The target is a DUF3303 domain-containing protein from a Chloroflexia bacterium.

Target sequence: MTSVHDQQTNPRMQAAVAEWQALILAHYPSTTFIVGGAEDPEGVYVQAVVDVDDPDEVAEVFIDRMIDLQVEDGLPIYVVPVRTPERRAALRQRQAAARTISV

Starting antibody Fv, with heavy (H:) and light (L:) chains numbered sequentially and unprefixed residues belonging to the target: VH: QVQLVQSGAEVKKPGASVKVSCKASGYTFTGYFMNWVRQATGQGLEWMGGMYPVVGIKGYAQKFQGRVTMTTNTAISTAYMELSSLRSEDTAVYYCVRLEIEKKDGKVVRSLDPWGQGTLVTVSS VL: QSVLTQPPSASGTPGQRVTISCSGSSSNIGSNGVSWYQQLPGTAPKLLIYSNNYRPSGVPDRFSGSKSGTSASLAIGGLQSEDEADYYCAAEDKNRPLQWVFGGGTRLTVL

Modelled complex:
Amino acid sequence: MTSVHDQQTNPRMQAAVAEWQALILAHYPSTTFIVGGAEDPEGVYVQAVVDVDDPDEVAEVFIDRMIDLQVEDGLPIYVVPVRTPERRAALRQRQAAARTISV
Amino acid sequence: QVQLVQSGAEVKKPGASVKVSCKASGYTFTGYFMNWVRQATGQGLEWMGGMYPVVGIKGYAQKFQGRVTMTTNTAISTAYMELSSLRSEDTAVYYCVRLEIEKKDGKVVRSLDPWGQGTLVTVSS
Amino acid sequence: QSVLTQPPSASGTPGQRVTISCSGSSSNIGSNGVSWYQQLPGTAPKLLIYSNNYRPSGVPDRFSGSKSGTSASLAIGGLQSEDEADYYCAAEDKNRPLQWVFGGGTRLTVL
């Protein structure tokens, strides 16, 4: 079993990460990425910081392929779309305002 | 043995919410997409949505958008489906079902297996 | 439109071969093809056939599946009384990843 560090330096893994970064950037050009390892399950995690209200909509670009690659090639790579900090703060302000208005 | 065990039957009034649980065993819970499918009495199967526990990604059928929330508790290998603003038309058996993925003859194939035993939710005034 | 069309009923006598059809379109059957589920009265659906023609472990070989173009077929040979059930075809939607569509179901009666 390879370590998380070995997975991050694996050329096939690096190529897959680059391919998915390019795919997301084609649809969401302002995306930034944080790539790292984690356990449970062990693998390489690509955190995509995307300027959207609903990060789950970003998954439509890659989720089908990500699931298949884990079985097809044995590459434990996971893509996690998240909001920008600015978007999170804006949503938090809207939610706080809605709570104050409701009953 | 891979198994999905769901919470018991529920009776609800219109306007209420229901939360159905689905406890998984015999496999790595976080590694598989979990689906929810419902079946109104005497009718067919209808996909509601699903969630990928490892990364928290969710997808809901458009019909249920805004009324359904799917969550997990990975520490106890349990998936949840919550449906709000219940109506009589929501009376149905609700199933959790795992997305099974395998490599067969050099290609990836996908199916819905296994299914939970189902949870009857009755919505009546 | 993500619609899979099945006949509402089918029938046969013990020992016969019965075929249940499932009609889709090129827009709604994805690369994973068609799967088939058996639902005995009062029970959850059970996977019977996947990816057009594969059988999971434990499913008898008298159950078989095929697909030609946008039409799929479940065949049940050597029909038995315990095969009386509802049968559903399903496919992953071609245009919406991880979304599933089901046929309306076929009630098989064993006479």
């Amino acid at each position: 079993m390879t370590s998380v560090h070995d997975q991050q330096t694996n050329p096939r893994m690096q190529a897959a990460v680059a391919e998915w970064q390019a795919l997301i950037l084609a649809h969401y050009p302002s995306t930034t990425f944080i790539v790292g390892g984690a356990e449970d399950p062990e693998g390489v995690y690509v955190q995509a910081v995307v300027d959207v209200d609903d990060p789950d909509e970003v998954a439509e670009v890659f989720i089908d392929r990500m699931i298949d690659l884990q079985v097809e090639d044995g590459l434990p790579i996971y893509v996690v779309p998240v909001r920008t900090p600015e978007r999170r703060a804006a949503l938090r302000q809207r939610q706080a305002a809605a709570r104050t208005i409701s009953v | 043995q891979v198994q999905l065990v769901q919470s018991g039957a529920e009776v609800k009034k219109p306007g209420a919410s229901v939360k159905v649980s689905c406890k998984a065993s015999g496999y790595t819970f976080t590694g598989y997409f979990m689906n929810w499918v419902r079946q109104a009495t005497g009718q067919g199967l209808e996909w509601m949505g699903g969630m990928y526990p490892v990364v928290g990604i969710k997808g809901y059928a458009q019909k249920f958008q805004g009324r359904v929330t799917m969550t997990t508790n990975t520490a106890i290998s349990t998936a949840y489906m919550e449906l709000s603003s219940l109506r009589s038309e929501d009376t149905a058996v609700y199933y959790c079902v795992r997305l099974e993925i395998e490599k067969k003859d050099g290609k990836v194939v996908r199916s819905l297996d296994p299914w939970g035993q189902g949870t009857l939710v009755t919505v009546s005034s | 439109q993500s619609v899979l069309t099945q006949p509402p009923s089918a029938s046969g006598t013990p020992g016969q071969r019965v075929t249940i059809s499932c009609s889709g379109s090129s827009s709604n059957i994805g690369s994973n093809g068609v799967s088939w589920y058996q639902q005995l009265p009062g029970t959850a659906p059970k996977l019977l056939i996947y990816s057009n023609n594969y059988r999971p472990s434990g499913v008898p070989d008298r159950f078989s599946g095929s697909k030609s173009g946008t039409s799929a077929s479940l065949a049940i040979g050597g029909l038995q009384s315990e095969d009386e059930a509802d049968y559903y075809c399903a496919a992953e939607d071609k245009n919406r990843p991880l979304q599933w569509v089901f046929g309306g179901g076929t009630r098989l009666t064993v006479l």

Every structure and binding outcome here is computed, not measured.

## Variant 1: H:Tyr52 and H:Ile101

We put methionine in place of H:Tyr52 and leucine in place of H:Ile101. The tyrosine, in CDR-H2, lies against Ile63, Met66 and Ile67 and hydrogen-bonds to Gln70. The isoleucine, in CDR-H3, touches Ile67 and Val71.

The predicted grip on the target loosens greatly, and the starting design remains our template. No reliable pose emerges. Methionine lacks both ring and hydroxyl, a plausible cost, but leucine may contribute too.

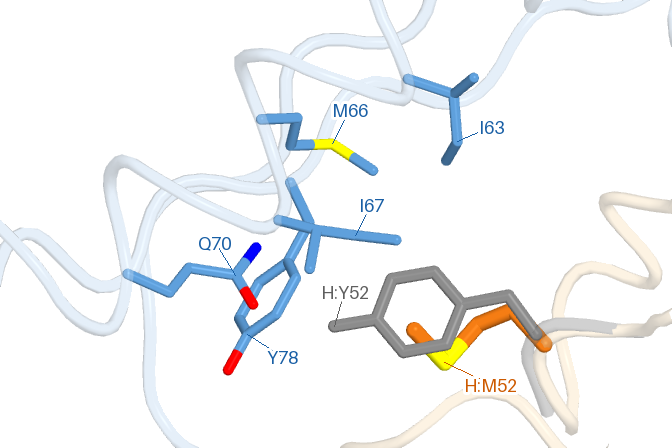
Methionine in place of H:Tyr52, overlaid on the template's pose near Ile63, Met66, Ile67 and Gln70, with the old side chain gray, the new one orange and target residues blue. These views use one predicted model apiece and draw its polar contacts as dashes; the description keeps to bonds found in a majority of the models.

## Variant 2: H:Thr30 and L:Leu98

Next come arginine in place of H:Thr30, which grazes Pro41, and isoleucine in place of L:Leu98, which contacts Ile63 and Ile67.

This variant is a stronger predicted binder and becomes the template. H:Arg30 rests against Asp40 and hydrogen-bonds to its backbone, H:Thr28 gains contact with Pro41, and L:Ile98 keeps only Ile63. Arginine's reach toward the acidic loop may help, though the two mutations cannot be separated.

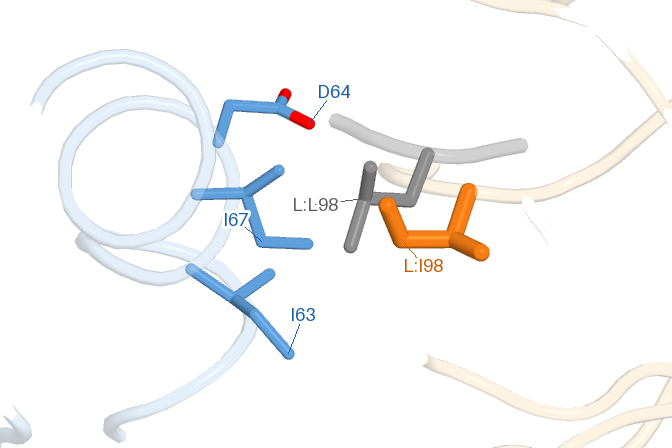
Isoleucine in place of L:Leu98, with Ile63, Asp64 and Ile67.

## Variant 3: H:Leu99

Consider threonine in place of H:Leu99, a CDR-H3 residue that only brushes Ile67.

On this prediction, the mutation makes binding weaker, so we keep the template. Threonine makes no lasting target contact. H:Arg110 gains contact with Ile67 but loses its hydrogen bond to the Asp64 backbone, while H:Tyr52 leaves Ile67 and H:Val108 leaves Asp68. The leucine probably helps position the residues that do the binding.

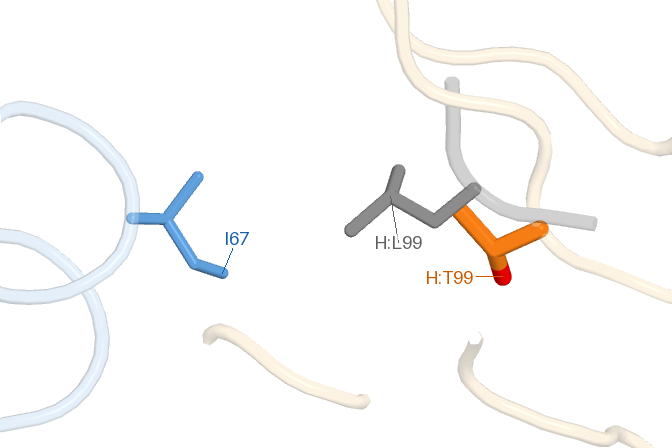
Threonine in place of H:Leu99, with Ile67.

## Variant 4: H:Arg110

The binder receives histidine in place of H:Arg110. This CDR-H3 arginine forms salt bridges with Asp64 and Asp68 and hydrogen-bonds to the Asp64 backbone.

Its modelled grip is much looser, and the template stands. The complex cannot be placed with confidence. Histidine is shorter and mostly neutral, so it probably cannot serve two carboxylates a helical turn apart.

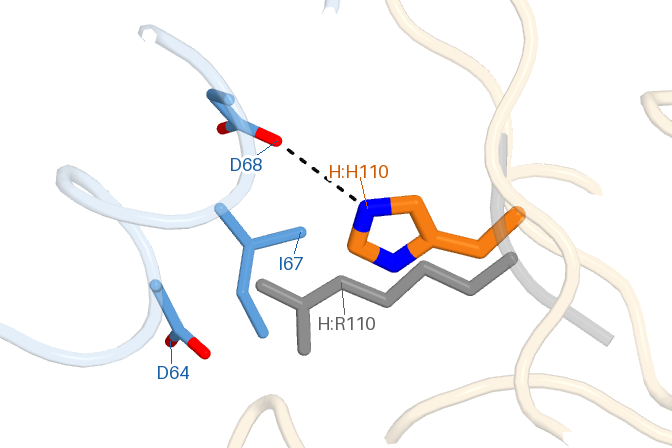
Histidine in place of H:Arg110, with Asp64, Ile67 and Asp68.

## Variant 5: H:Thr28 and H:Gly31

In CDR-H1 we put asparagine in place of both H:Thr28, which sits against Pro41, and H:Gly31, which lightly touches Pro41 and Gln70.

The variant is expected to bind more weakly than the template and is set aside. H:Asn28 has no stable contact, and H:Asn31 just reaches Tyr78. Losing the packing on Pro41 may matter, as may losing glycine's flexibility. A new salt bridge from H:Arg30 to Asp40 evidently does not compensate.

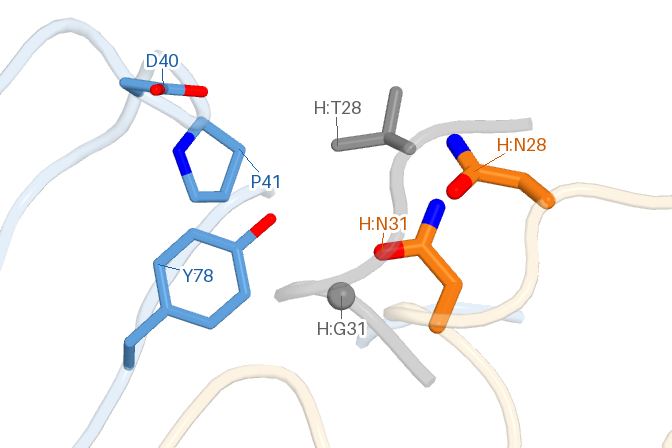
Asparagine in place of H:Thr28 and H:Gly31, with Asp40, Pro41 and Tyr78.

## Variant 6: H:Tyr52 and H:Lys103

Now take phenylalanine in place of H:Tyr52 and histidine in place of H:Lys103. The tyrosine covers Ile63, Met66 and Ile67 and bonds to Gln70. The lysine, in CDR-H3, lies along Glu72 and hydrogen-bonds to its backbone.

The calculation makes binding far weaker, and neither mutation is kept. With no dependable pose, we can only infer a cause: the pair removes a hydroxyl and a positive charge, each a hydrogen-bond donor to the target.

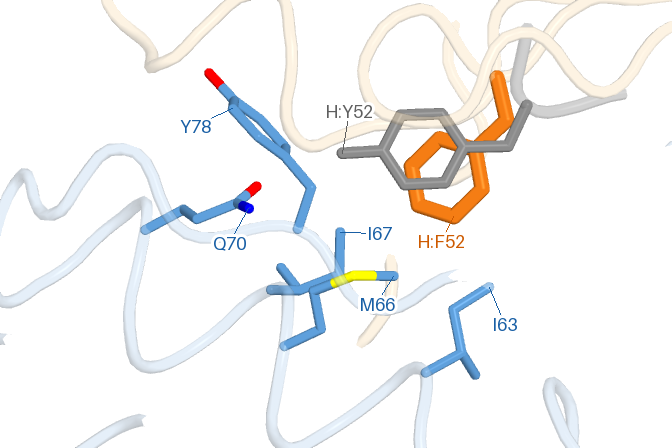
Phenylalanine in place of H:Tyr52, with Ile63, Met66, Ile67, Gln70 and Tyr78.

## Variant 7: H:Tyr52 and H:Lys103 again

Here we have histidine in place of H:Tyr52, on the helix face around Ile67, and phenylalanine in place of H:Lys103, beside Glu72.

The predicted grip slackens sharply, leaving the template unchanged. The binding geometry is again uncertain. Histidine offers less hydrophobic surface than tyrosine, and phenylalanine has no side-chain donor for Glu72. Since both positions change together, we cannot tell which matters more.

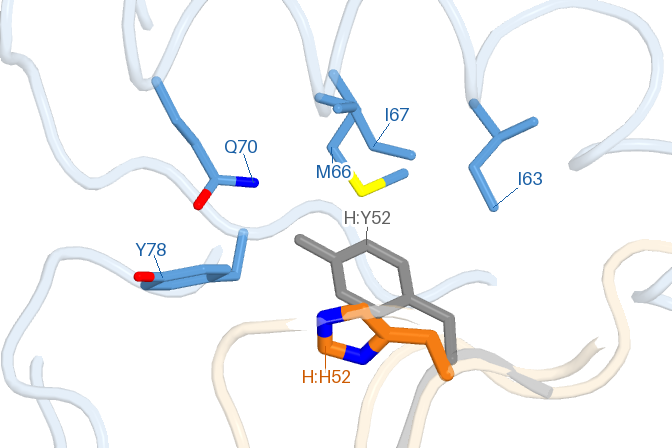
Histidine in place of H:Tyr52, overlaid on the template's pose near Ile63, Met66, Ile67 and Gln70.

## Variant 8: H:Ile57

We put phenylalanine in place of H:Ile57, a CDR-H2 residue touching Ala59 and Pro81.

Set against the template, this variant is a far stronger predicted binder, and it takes over that role. The ring gives up Pro81 and lies along Asp56, Ala59, Glu60 and Ile63. Alanine's small side chain likely leaves room for a broad, flat group on the helix. Note that even acidic residues offer carbon atoms to pack against.

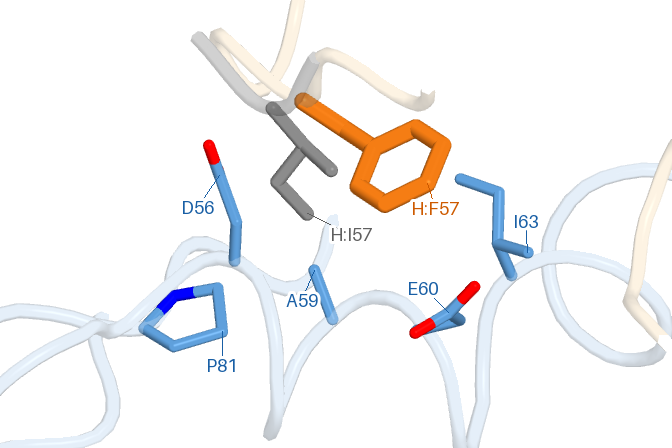
Phenylalanine in place of H:Ile57, with Asp56, Ala59, Glu60, Ile63 and Pro81.

## Variant 9: H:Phe29 and H:Phe57

This variant has serine in place of H:Phe29, which makes no persistent target contact, and isoleucine in place of H:Phe57, whose ring covers the helix from Asp56 to Ile63.

On this prediction, binding becomes much weaker, and we retain the template. No trustworthy pose is found. Restoring isoleucine undoes the previous gain, but that residue earlier allowed a defined complex. Serine may add damage, since phenylalanine at position 29 commonly anchors CDR-H1 internally.

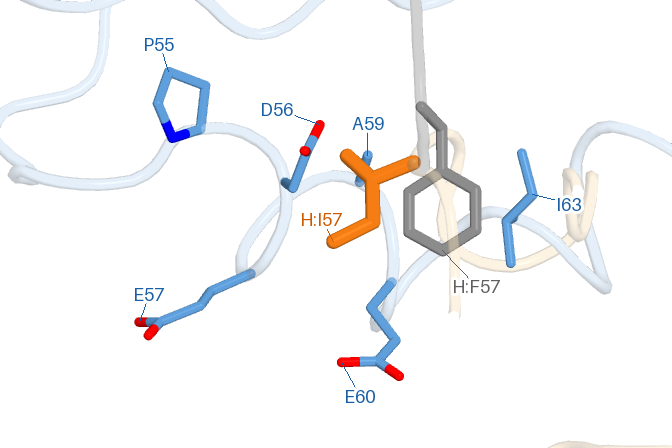
Isoleucine in place of H:Phe57, overlaid on the template's pose near Asp56, Ala59, Glu60 and Ile63.

## Variant 10: H:Arg110

The binder is altered by tyrosine in place of H:Arg110, the salt-bridge partner of Asp64 and Asp68.

Its computed grip is greatly loosened, and the template stays. The model settles on no convincing arrangement. Tyrosine is large and can donate a hydrogen bond, but is uncharged. Together with the histidine result, this suggests that the site wants a long, positively charged side chain.

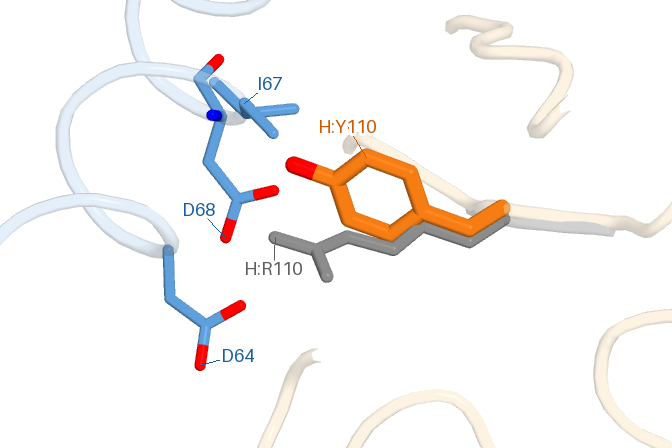
Tyrosine in place of H:Arg110, overlaid on the template's pose near Asp64, Ile67 and Asp68.

## Variant 11: H:Tyr52 and L:Glu92

We try tryptophan in place of H:Tyr52, which in this template contacts Ile63 and Ile67, and alanine in place of L:Glu92, which sits near the similarly charged Asp64.

The variant is a roughly equivalent binder in the prediction and is not adopted. Tryptophan covers Ile63, Met66, Ile67 and Gln70, while alanine makes no regular contact. A large aromatic with a polar group seems tolerated at H:52. Removing the apparent repulsion brings no net gain, although opposing effects could cancel.

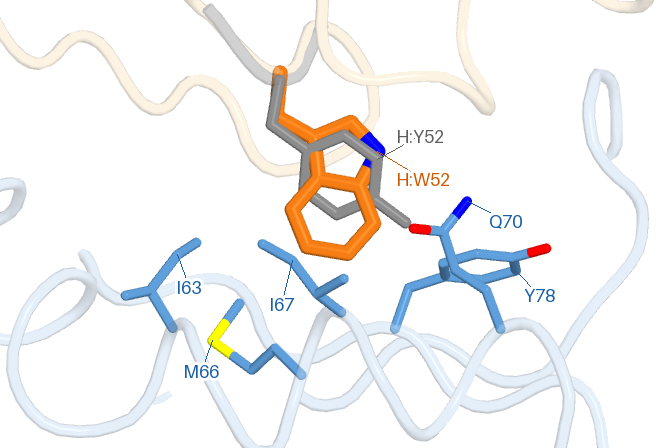
Tryptophan in place of H:Tyr52, with Ile63, Met66, Ile67, Gln70 and Tyr78.

## Variant 12: H:Val108

Consider methionine in place of H:Val108, which nestles against Asp68, Val71 and Glu72 from CDR-H3.

The mutation is predicted to weaken binding, so valine stays. Methionine retains Asp68 and Val71 but loses Glu72. A compact, branched side chain probably fits this spot better than a long, flexible one.

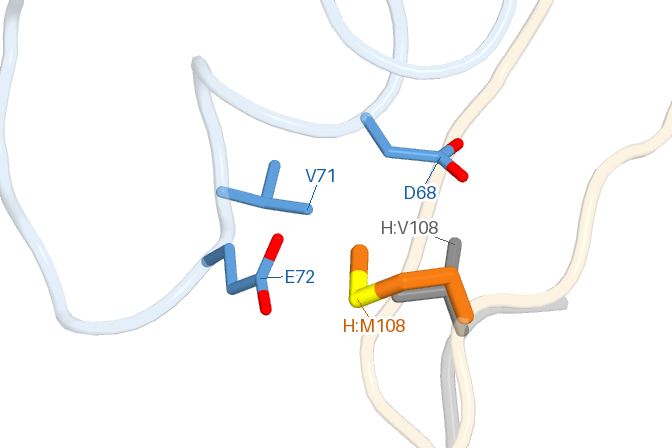
Methionine in place of H:Val108, with Asp68, Val71 and Glu72.

## Variant 13: H:Phe57 and H:Val108

We combine isoleucine in place of H:Phe57, which lies over Ala59 and its helical neighbors, with leucine in place of H:Val108, which meets Asp68, Val71 and Glu72.

The expected grip is far looser, and the template holds. The resulting pose is too uncertain to read. Losing the ring is a cost we have already seen in isolation. Leucine may compound it if, like methionine, it is too long for the valine's position.

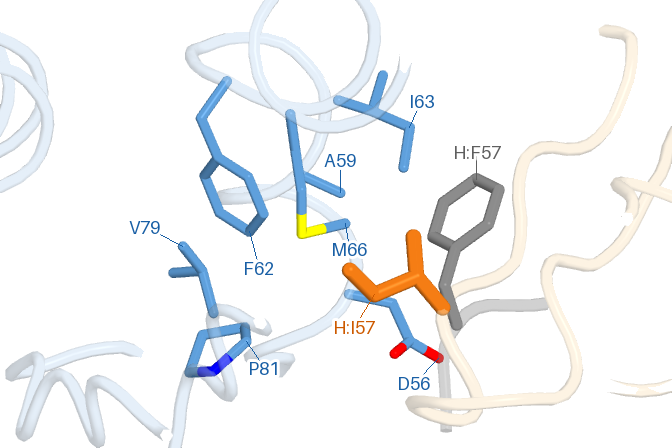
Isoleucine in place of H:Phe57, with Asp56, Ala59, Phe62, Ile63 and Pro81.

## Variant 14: H:Phe33 and H:Val54

Next are methionine in place of H:Phe33, which touches Ile67 from CDR-H1, and serine in place of H:Val54, which fits against Pro41, Tyr45 and Tyr78 from CDR-H2.

This variant is modelled as a much weaker binder than the template and is dropped. It yields no credible pose. Small, polar serine probably suits the cluster of rings poorly, but the loss of the aromatic at H:33 could also be responsible.

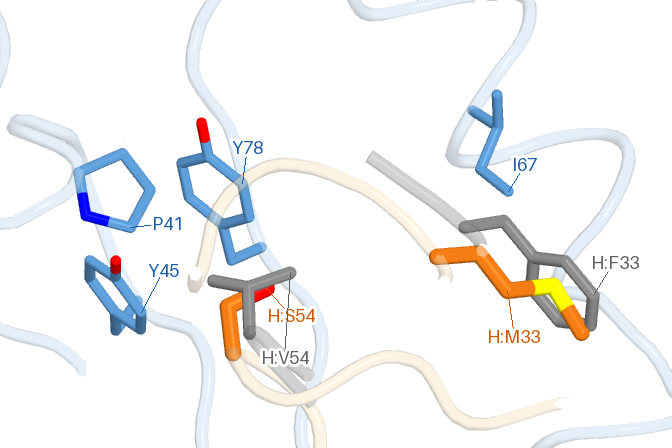
Serine in place of H:Val54 and methionine in place of H:Phe33, with Pro41, Tyr45, Ile67 and Tyr78.

## Variant 15: H:Phe33 and H:Val55

We put tyrosine in place of H:Phe33, which contacts Ile67, and isoleucine in place of H:Val55, which contacts Met66.

On this prediction, the pair makes binding stronger, and both mutations are carried forward. H:Tyr33 rests on Ile63, while H:Ile55 keeps Met66 and also reaches Val80. The extra carbon may fill space between helix and strand, though the tyrosine could equally supply the gain.

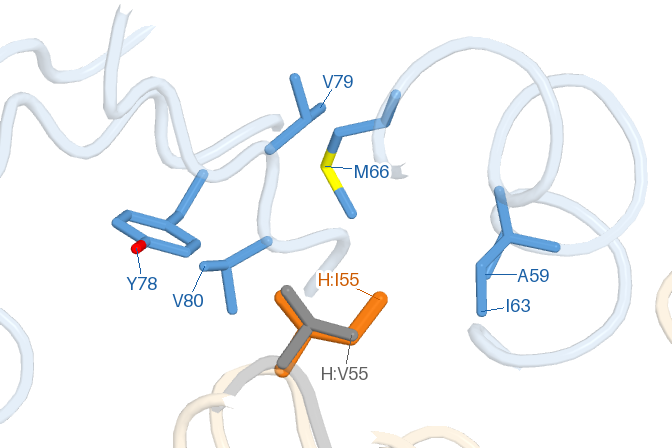
Isoleucine in place of H:Val55, with Ile63, Met66, Tyr78 and Val80.

## The resulting design and its target

Variant 15 is the best design overall, with a confidently modelled interface and far stronger predicted binding than the start. It carries H:Arg30, H:Tyr33, H:Ile55, H:Phe57 and L:Ile98.

Final sequence: VH: QVQLVQSGAEVKKPGASVKVSCKASGYTFRGYYMNWVRQATGQGLEWMGGMYPVIGFKGYAQKFQGRVTMTTNTAISTAYMELSSLRSEDTAVYYCVRLEIEKKDGKVVRSLDPWGQGTLVTVSS VL: QSVLTQPPSASGTPGQRVTISCSGSSSNIGSNGVSWYQQLPGTAPKLLIYSNNYRPSGVPDRFSGSKSGTSASLAIGGLQSEDEADYYCAAEDKNRPIQWVFGGGTRLTVL

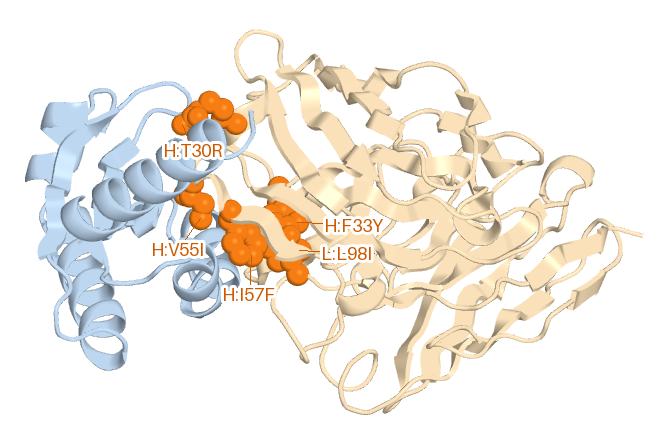
The whole final complex, with the target pale blue, the binder pale orange and side chains that differ from the start as orange spheres.

The predictions favor hydrophobic cover for the helix face of Ile63, Met66, Ile67 and Val71. This comes from tyrosine at H:33, tyrosine or perhaps tryptophan at H:52, and isoleucine at H:101 and L:98. Phenylalanine at H:57, over Ala59, gives the clearest single gain. Branched hydrophobic residues at H:54 and H:55 meet Pro41, the neighboring strands and Met66.

Around that core, the predictions favor positive charge, above all H:Arg110 between Asp64 and Asp68. In the final model, H:Lys58 pairs with Asp56 and L:Arg96 with Glu60, while H:Arg30 and H:Lys103 bond to the backbones of Asp40 and Glu72.

The single mutations argue against an uncharged residue at H:110, a longer side chain at H:108, or a small polar one at the supporting H:99. Paired mutations suggest, less firmly, that we avoid smaller side chains at H:52, serine at H:29 or H:54, asparagine at H:28 or H:31, and loss of the lysine at H:103.